Reshaping a nanobody against a phage connector protein

This site asks a binder to cover nonpolar patches on helices while also satisfying the glutamates and backbone groups beside them. Burying a leucine is generally rewarding, but taking water from a carboxylate or carbonyl is costly unless a new partner replaces it. The target is a phage gp6-like head-tail connector protein from Caulobacteraceae, and the binder is a nanobody. All structures and binding effects here are computed, not measured.

Target sequence: MAQPVTVAEAKLFLRVEHEVEDGLIQTLIAAAQAKVEGDVGLSLTSTSPAPLRLAILMLVLRAYERGEAVEIQPVEGWIAPYRVVRL

Starting nanobody: QVQLQESGGGLVQAGGSLRLSCAASERLSSIHNMGWYRQAPGKEREFVATIFRGGGTYYADSVKGRFTISRDNAKNTVYLQMNSLKPEDTAVYYCAASLRERGRRTAYWGQGTQVTVSS

In silico complex, binder last:
């Protein structure tokens, strides 16, 4: 299955035009995806709902732009409707 | 403009350890992220590890659990502790700093330091 956010998509969002940091950006995407998947209880793909894909992008943006660890709180409102009930 | 000075490279046997240092000419608090990339002969430069201004750290999968990035803000220095080294870790290691200047993203590179891991 295709990943929910690609490096190319993230670079457009970050306005990065060079390839030097592609490995870092991929790592940020993976970290952000793991956080969102862990919170909602679902595996994500390129066909996942737009708010979940946008949440990944926003976490990548915050980590890249602000030098902050990836944390779920900034996007919690967008992803909460998609959470699977834990038993 | 940021100048980066690397040190700590060398020759080491597989299973050994090295610590790389990168001293920056600017305060680390003004740098968005600072970290390490490496380039083996005939290969593209690849991401190794970075530490962000806010303290977050990220690692390439190939080095997770073996390498640790850290910083000393008082010395404007970032460190890469490399343990359990393997021959495939052999490369020139480059320190890099990424900043936003006047709305542009800029990256500054060190000169590189050779790490050679013999089997």
């Amino acid at each position: 299955m295709a990943q929910p956010v690609t490096v190319a998509e993230a670079k457009l969002f970050l306005r990065v035009e060079h390839e030097v940091e592609d490995g870092l950006i991929q790592t940020l995407i993976a970290a952000a995806q793991a956080k969102v998947e862990g919170d909602v209880g679902l595996s994500l793909t390129s066909t996942s709902p737009a708010p979940l894909r946008l949440a990944i992008l926003m976490l990548v943006l915050r980590a890249y732009e602000r030098g902050e660890a990836v944390e779920i709180q900034p996007v919690e409102g967008w992803i909460a409707p998609y959470r699977v009930v834990r038993l | 403009q940021v100048q980066l000075q690397e040190s700590g490279g060398g020759l080491v046997q597989a299973g050994g350890s090295l610590r790389l240092s990168c001293a920056a000419s600017e305060r680390l608090s003004s740098i968005h992220n600072m970290g390490w990339y490496r380039q083996a002969p005939g290969k593209e430069r690849e991401f190794v590890a970075t530490i962000f201004r806010g303290g977050g750290t990220y690692y390439a999968d190939s080095v997770k659990g073996r390498f640790t990035i850290s910083r000393d803000n008082a010395k404007n220095t970032v460190y890469l502790q490399m343990n359990s080294l393997k021959p495939e870790d052999t490369a020139v290691y480059y320190c890099a700093a990424s900043l936003r200047e006047r709305g542009r993203r800029t990256a500054y590179w060190g000169q590189g330091t050779q790490v050679t891991v013999s089997s």

Numbering is sequential along each chain and follows no antibody scheme. In the starting model, the binder's Phe47, Thr50, Phe52 and Tyr58 cover a surface that includes target Leu24, Thr27, Leu28 and Tyr64, while CDR3 makes polar contacts with target Glu21 and Glu65. Each variant is built on the best design so far, the baseline, and compared with it. Swapped residues always belong to the binder.

The first variant changes Phe52 to Trp, Gly56 to Ser and Leu99 to Ala. In CDR2, Phe52 rests against target Leu24, Tyr64 and Gly67, and Gly56 grazes that glycine; Leu99 in CDR3 has no consistent partner. The calculation strongly disfavors the combination. No reliable complex emerges, so the blame cannot be divided, and the starting design stays.

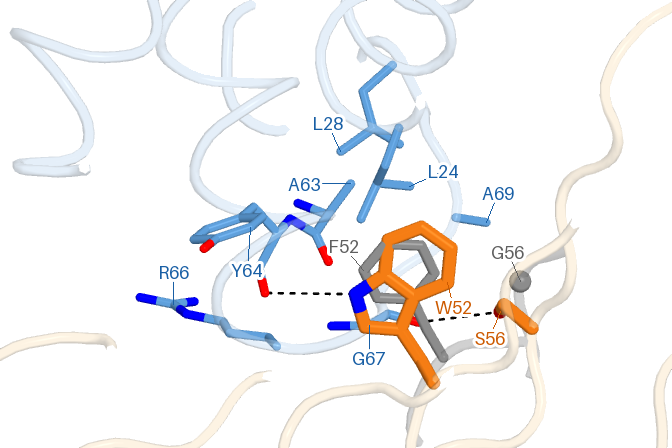
Phe52 to Trp and Gly56 to Ser near target Leu24, Tyr64 and Gly67, with old side chains gray, new ones orange and target residues blue. Throughout, dashed lines are the polar contacts of just the one model drawn; the description keeps to bonds found in a majority of the models.

Thr106 to Val alters a CDR3 residue with no lasting hold on the target. The swap is predicted to improve binding and enters the baseline. Valine brushes target His18, while binder Arg100 loses its salt bridge to target Glu65. A methyl may suit this spot better than a hydroxyl, but the contacts do not really explain the gain.

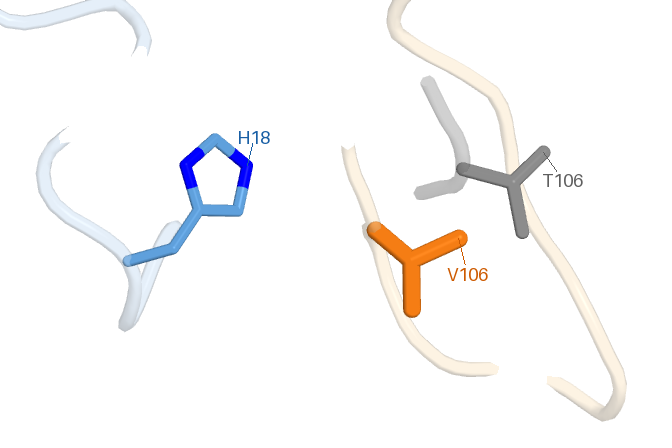
Thr106 to Val beside target His18.

Gly54 to Gln, Gly55 to Ser and Ala107 to Tyr come together. Both CDR2 glycines lightly touch target Gly67, and Ala107 in CDR3 sits against target His18 and Val20. This variant is predicted to bind much more weakly and is dropped. Gln54 leans on target Gly67, Ser55 finds no partner, and Tyr107 meets target His18 and Glu21. Some contacts form elsewhere, but hydrogen bonds from binder Ser98 to target Glu21 and binder Gly56 to target Gly67 disappear. The added bulk may displace both loops, though no single swap is isolated.

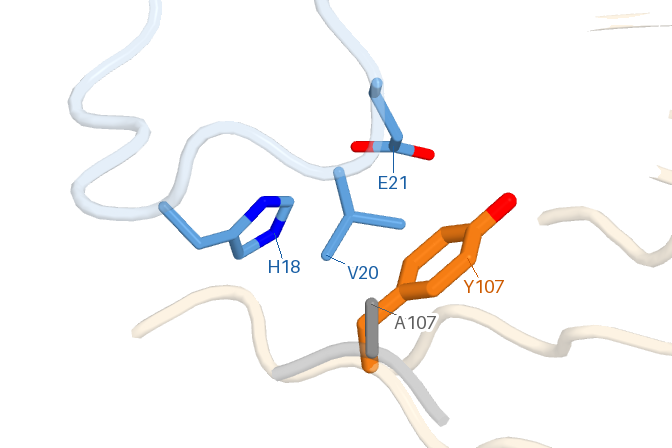
Ala107 to Tyr with target His18, Val20 and Glu21.

Ser98 to Glu replaces a CDR3 residue that hydrogen-bonds to target Glu21. It is expected to hurt, so serine stays. The glutamate gains a hydrogen bond to target Tyr64 but brings its negative charge close to target Glu21, and the repulsion probably outweighs the new bond.

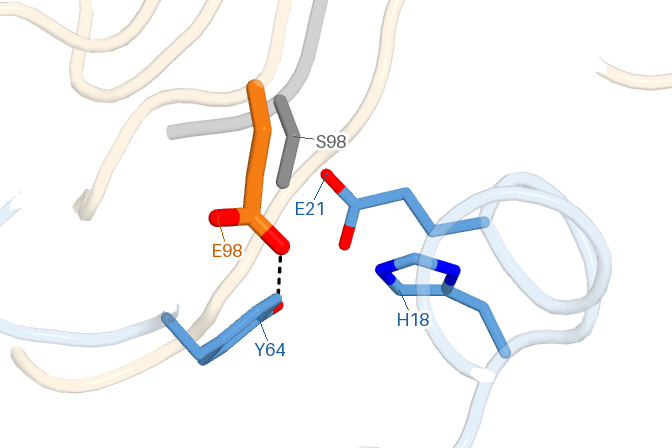
Ser98 to Glu among target His18, Glu21 and Tyr64.

In CDR1, Asn33 to Leu changes another hydrogen-bond partner of target Glu21. The swap is predicted to be very damaging and is discarded. The model settles on no dependable arrangement. Leucine is roughly the size of asparagine, which points to the missing polar amide as the likely problem.

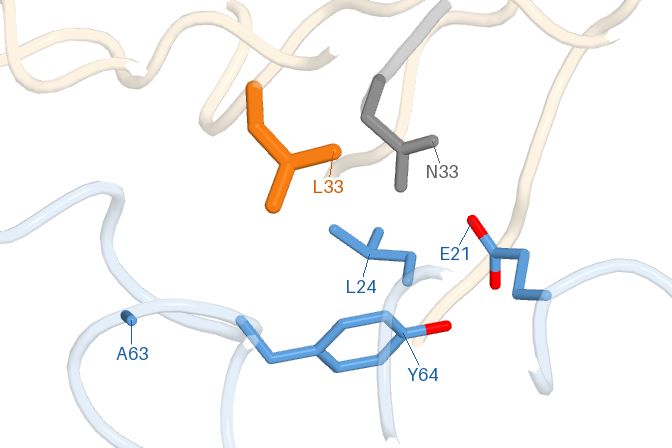
Asn33 to Leu near target Glu21, Leu24, Ala63 and Tyr64.

Asn33 to Ile puts a beta-branched side chain in place of that same partner of target Glu21. The calculation disfavors it, and asparagine remains. Isoleucine lies against target Leu24 and Tyr64, but the bond to the glutamate is gone, as are hydrogen bonds elsewhere to the backbone of target Leu14 and Gly67. Nonpolar contact seems a poor exchange for the amide.

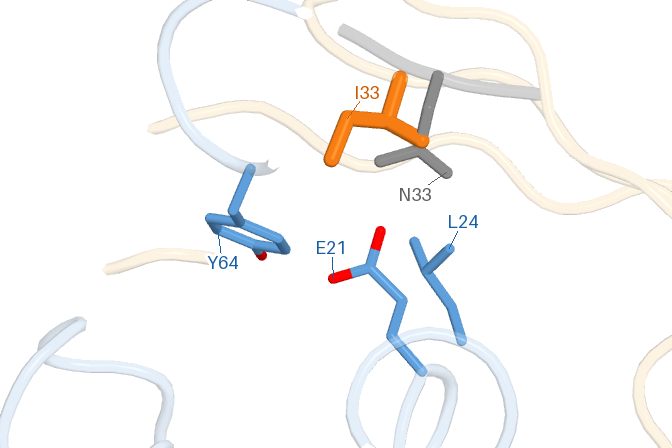
Asn33 to Ile with target Glu21, Leu24 and Tyr64.

Ser98 to Tyr keeps a hydroxyl at the position bonded to target Glu21, but mounts it on a ring. This is predicted to impair binding severely and is not kept. With no trustworthy complex to inspect, I can only infer that the position prefers a short side chain, which would also fit the glutamate result.

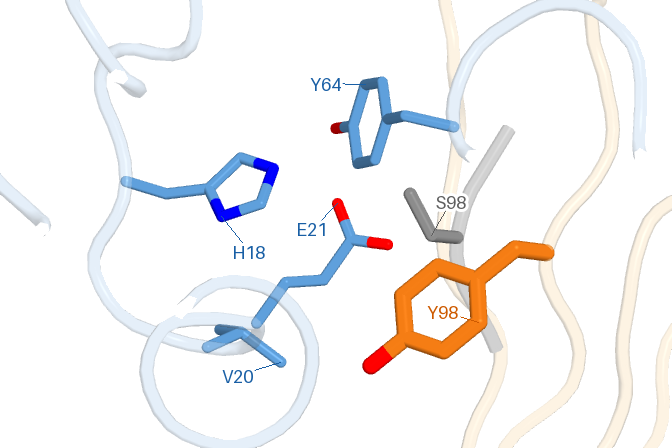
Ser98 to Tyr near target His18, Val20, Glu21 and Tyr64.

Phe52 to Ile and Tyr58 to Lys replace both CDR2 aromatics. Phe52 covers target Leu24, Tyr64 and Gly67, while Tyr58 spans target Thr27, Leu28 and Val70 and bonds to the backbone of target Glu68. The pair is expected to hurt badly, leaving the baseline unchanged. No convincing binding mode is found. Lysine is plausibly a poor cover for a largely nonpolar patch, but its effect cannot be separated from the isoleucine's.

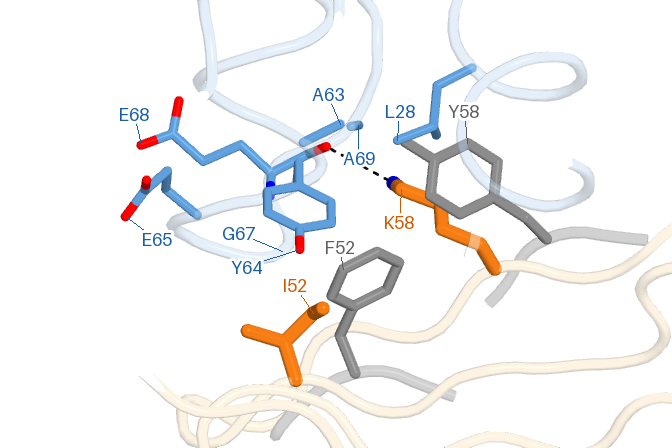
Phe52 to Ile and Tyr58 to Lys around target Leu28, Tyr64, Gly67 and Glu68.

Phe52 to Trp, now alone, enlarges the ring facing target Leu24, Tyr64 and Gly67. The calculation favors it, and it joins Val106 in the baseline. Tryptophan keeps those contacts, reaches target Arg66 and hydrogen-bonds to the backbone of target Tyr64. Its broader face and ring NH apparently repay the loss of hydrogen bonds from binder Tyr37, Gly56 and Tyr58. This swap alone therefore does not account for the first variant's result.

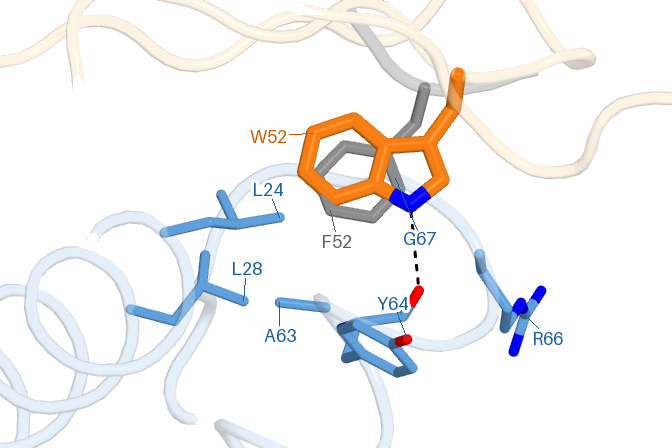
Phe52 to Trp with target Leu24, Tyr64, Arg66 and Gly67.

Gly56 to Ser adds a side chain where the binder only skims target Gly67. The variant is predicted to bind more weakly, so glycine is retained. Serine bonds to the backbone of target Gly67, but binder His32 loses its packing against target Tyr64. The turn may need glycine's conformational freedom more than an extra bond.

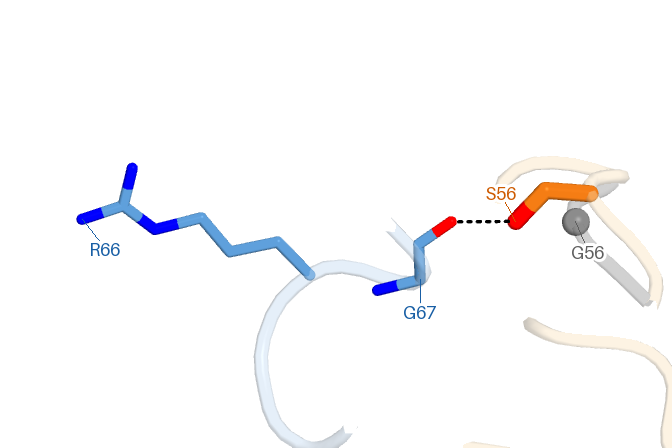
Gly56 to Ser beside target Arg66 and Gly67.

The next variant combines Trp52 to Leu, Arg104 to Pro and Ala107 to Leu. Trp52 bridges target Leu24 and the Tyr64 region, Arg104 in CDR3 pairs with target Glu17, and Ala107 touches target His18 and Val20. The set is predicted to be advantageous, and all three swaps are carried forward. The nanobody shifts: Leu52 meets target Ala63 and Gly67, Leu107 meets target Glu21, and Pro104 has no stable partner. Binder Arg53 and Gly54 now form backbone-to-backbone hydrogen bonds with target Gly67, while binder Asn33 releases target Glu21. That backbone pairing may drive the gain, but the credit belongs to the group.

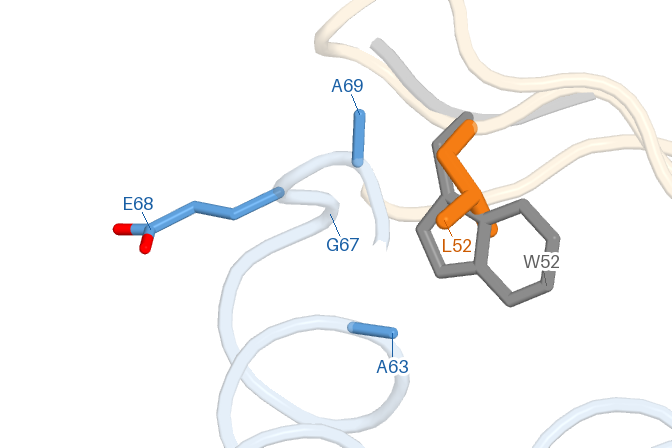
Trp52 to Leu near target Ala63 and Gly67, with the old binder laid onto the new pose.

Leu52 to Phe restores the original residue at a position now facing target Ala63 and Gly67. It is strongly disfavored by the calculation, and leucine stays. The ring adds contact with target Leu28, but binder Arg53 loses its backbone bond to target Gly67. An aromatic ring suited the earlier orientation, yet here it probably props the two backbones apart.

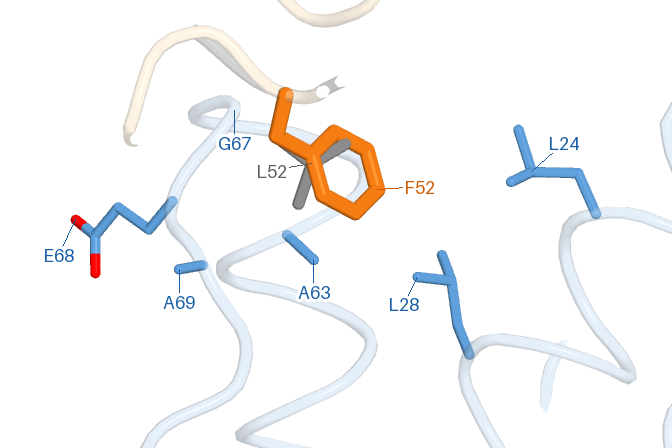
Leu52 to Phe among target Leu28, Ala63 and Gly67.

Thr50 to Pro changes a CDR2 residue lying against target Leu24. The swap is predicted to be highly damaging and is rejected. No well-defined complex results. Proline lacks a backbone NH and restricts the chain, so it may distort the strand leading into the loop.

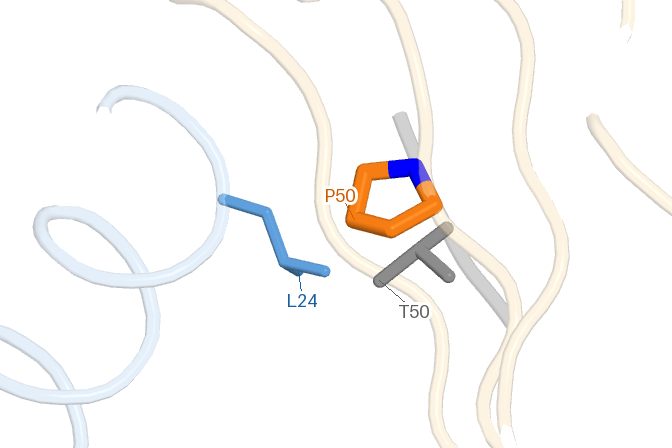
Thr50 to Pro beside target Leu24.

Tyr58 to Phe removes the hydroxyl from a residue that now covers target Leu28, Ala31 and Val70 and bonds to that valine's backbone. Binding is predicted to be much weaker, so tyrosine is kept. Phenylalanine preserves the packing and even adds target Thr27, but the hydrogen bond vanishes. The hydroxyl thus appears to be an important anchor.

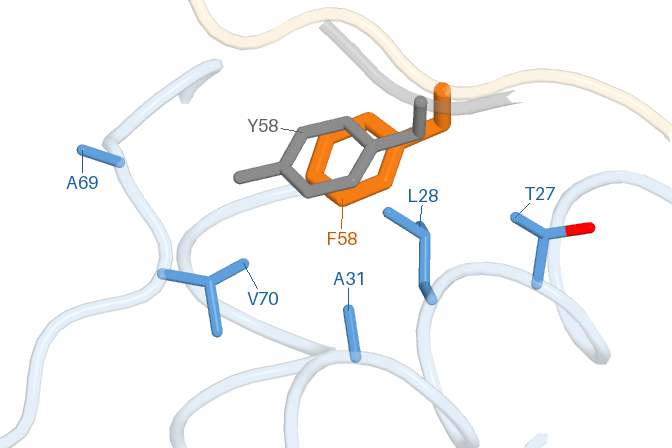
Tyr58 to Phe with target Thr27, Leu28, Ala31 and Val70.

Gly54 to Leu is paired with Arg105 to Gly. Gly54 bonds through its backbone to target Gly67, while Arg105 in CDR3 forms a salt bridge with target Glu21 and both touches and hydrogen-bonds to target Tyr64. The pair is expected to help and enters the baseline. Leu54 keeps the backbone bond and adds packing against target Gly67 and Glu68, and the Gly105 backbone bonds to target His18. Binder His32 and Asn33 gain bonds to the backbone of target Tyr64, although binder Arg53 loses its bond to target Gly67. A closer overall fit may compensate for the lost charge pairing, but neither swap is tested alone.

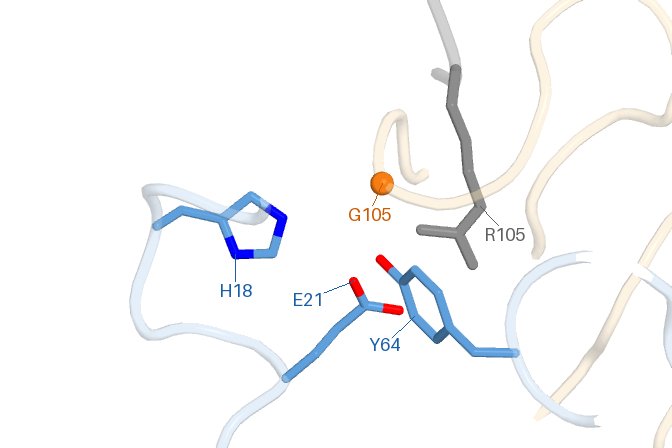
Arg105 to Gly near target His18, Glu21 and Tyr64, with the old binder laid onto the new pose.

Asn33 to Phe replaces an amide that now bonds to the backbone of target Ala63 and Tyr64. It is predicted to impair binding and is set aside. The ring contacts target Leu24 and Tyr64 but makes neither bond. As with leucine and isoleucine, hydrophobic surface seems unable to stand in for hydrogen bonding here.

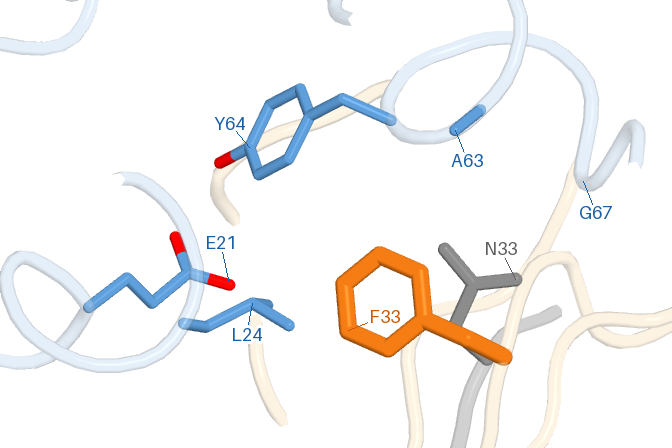
Asn33 to Phe among target Leu24, Ala63 and Tyr64.

The best design overall carries Phe52 to Leu, Gly54 to Leu, Arg104 to Pro, Arg105 to Gly, Thr106 to Val and Ala107 to Leu. It is predicted to bind far more tightly than the start, and its interface is modelled with confidence.

Final nanobody: QVQLQESGGGLVQAGGSLRLSCAASERLSSIHNMGWYRQAPGKEREFVATILRLGGTYYADSVKGRFTISRDNAKNTVYLQMNSLKPEDTAVYYCAASLRERGPGVLYWGQGTQVTVSS

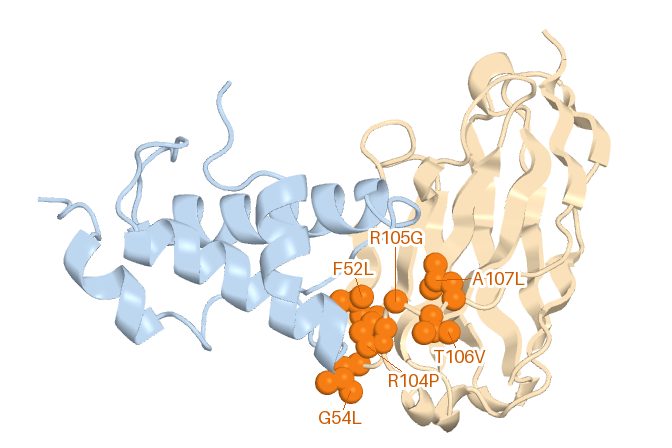
The whole final complex, with the target pale blue, the binder pale orange and side chains that differ from the start as orange spheres.

The predictions favor a binder that covers this target's nonpolar helical surface and hydrogen-bonds to its backbone between Ala63 and Val70. Binder Phe47 and Thr50 cover target Leu24, and binder Trp109 covers target Val20, though neither aromatic is varied. On the binder, position 58 wants tyrosine's hydroxyl along with its ring, position 33 a small polar amide, and position 52 leucine rather than phenylalanine in the final orientation. Binder His32, Arg53 and Leu54 extend the backbone bonding, while Pro104, Gly105 and Leu107, alongside Val106, give CDR3 an uncharged contact surface.

The calculations argue against hydrophobic residues at binder position 33 and proline at 50, and, in the earlier orientation, against serine at 56 and acidic or bulky residues at 98, near target Glu21. Above all, they discourage extra packing that comes at the price of the hydrogen bonds made by binder Asn33 and Tyr58.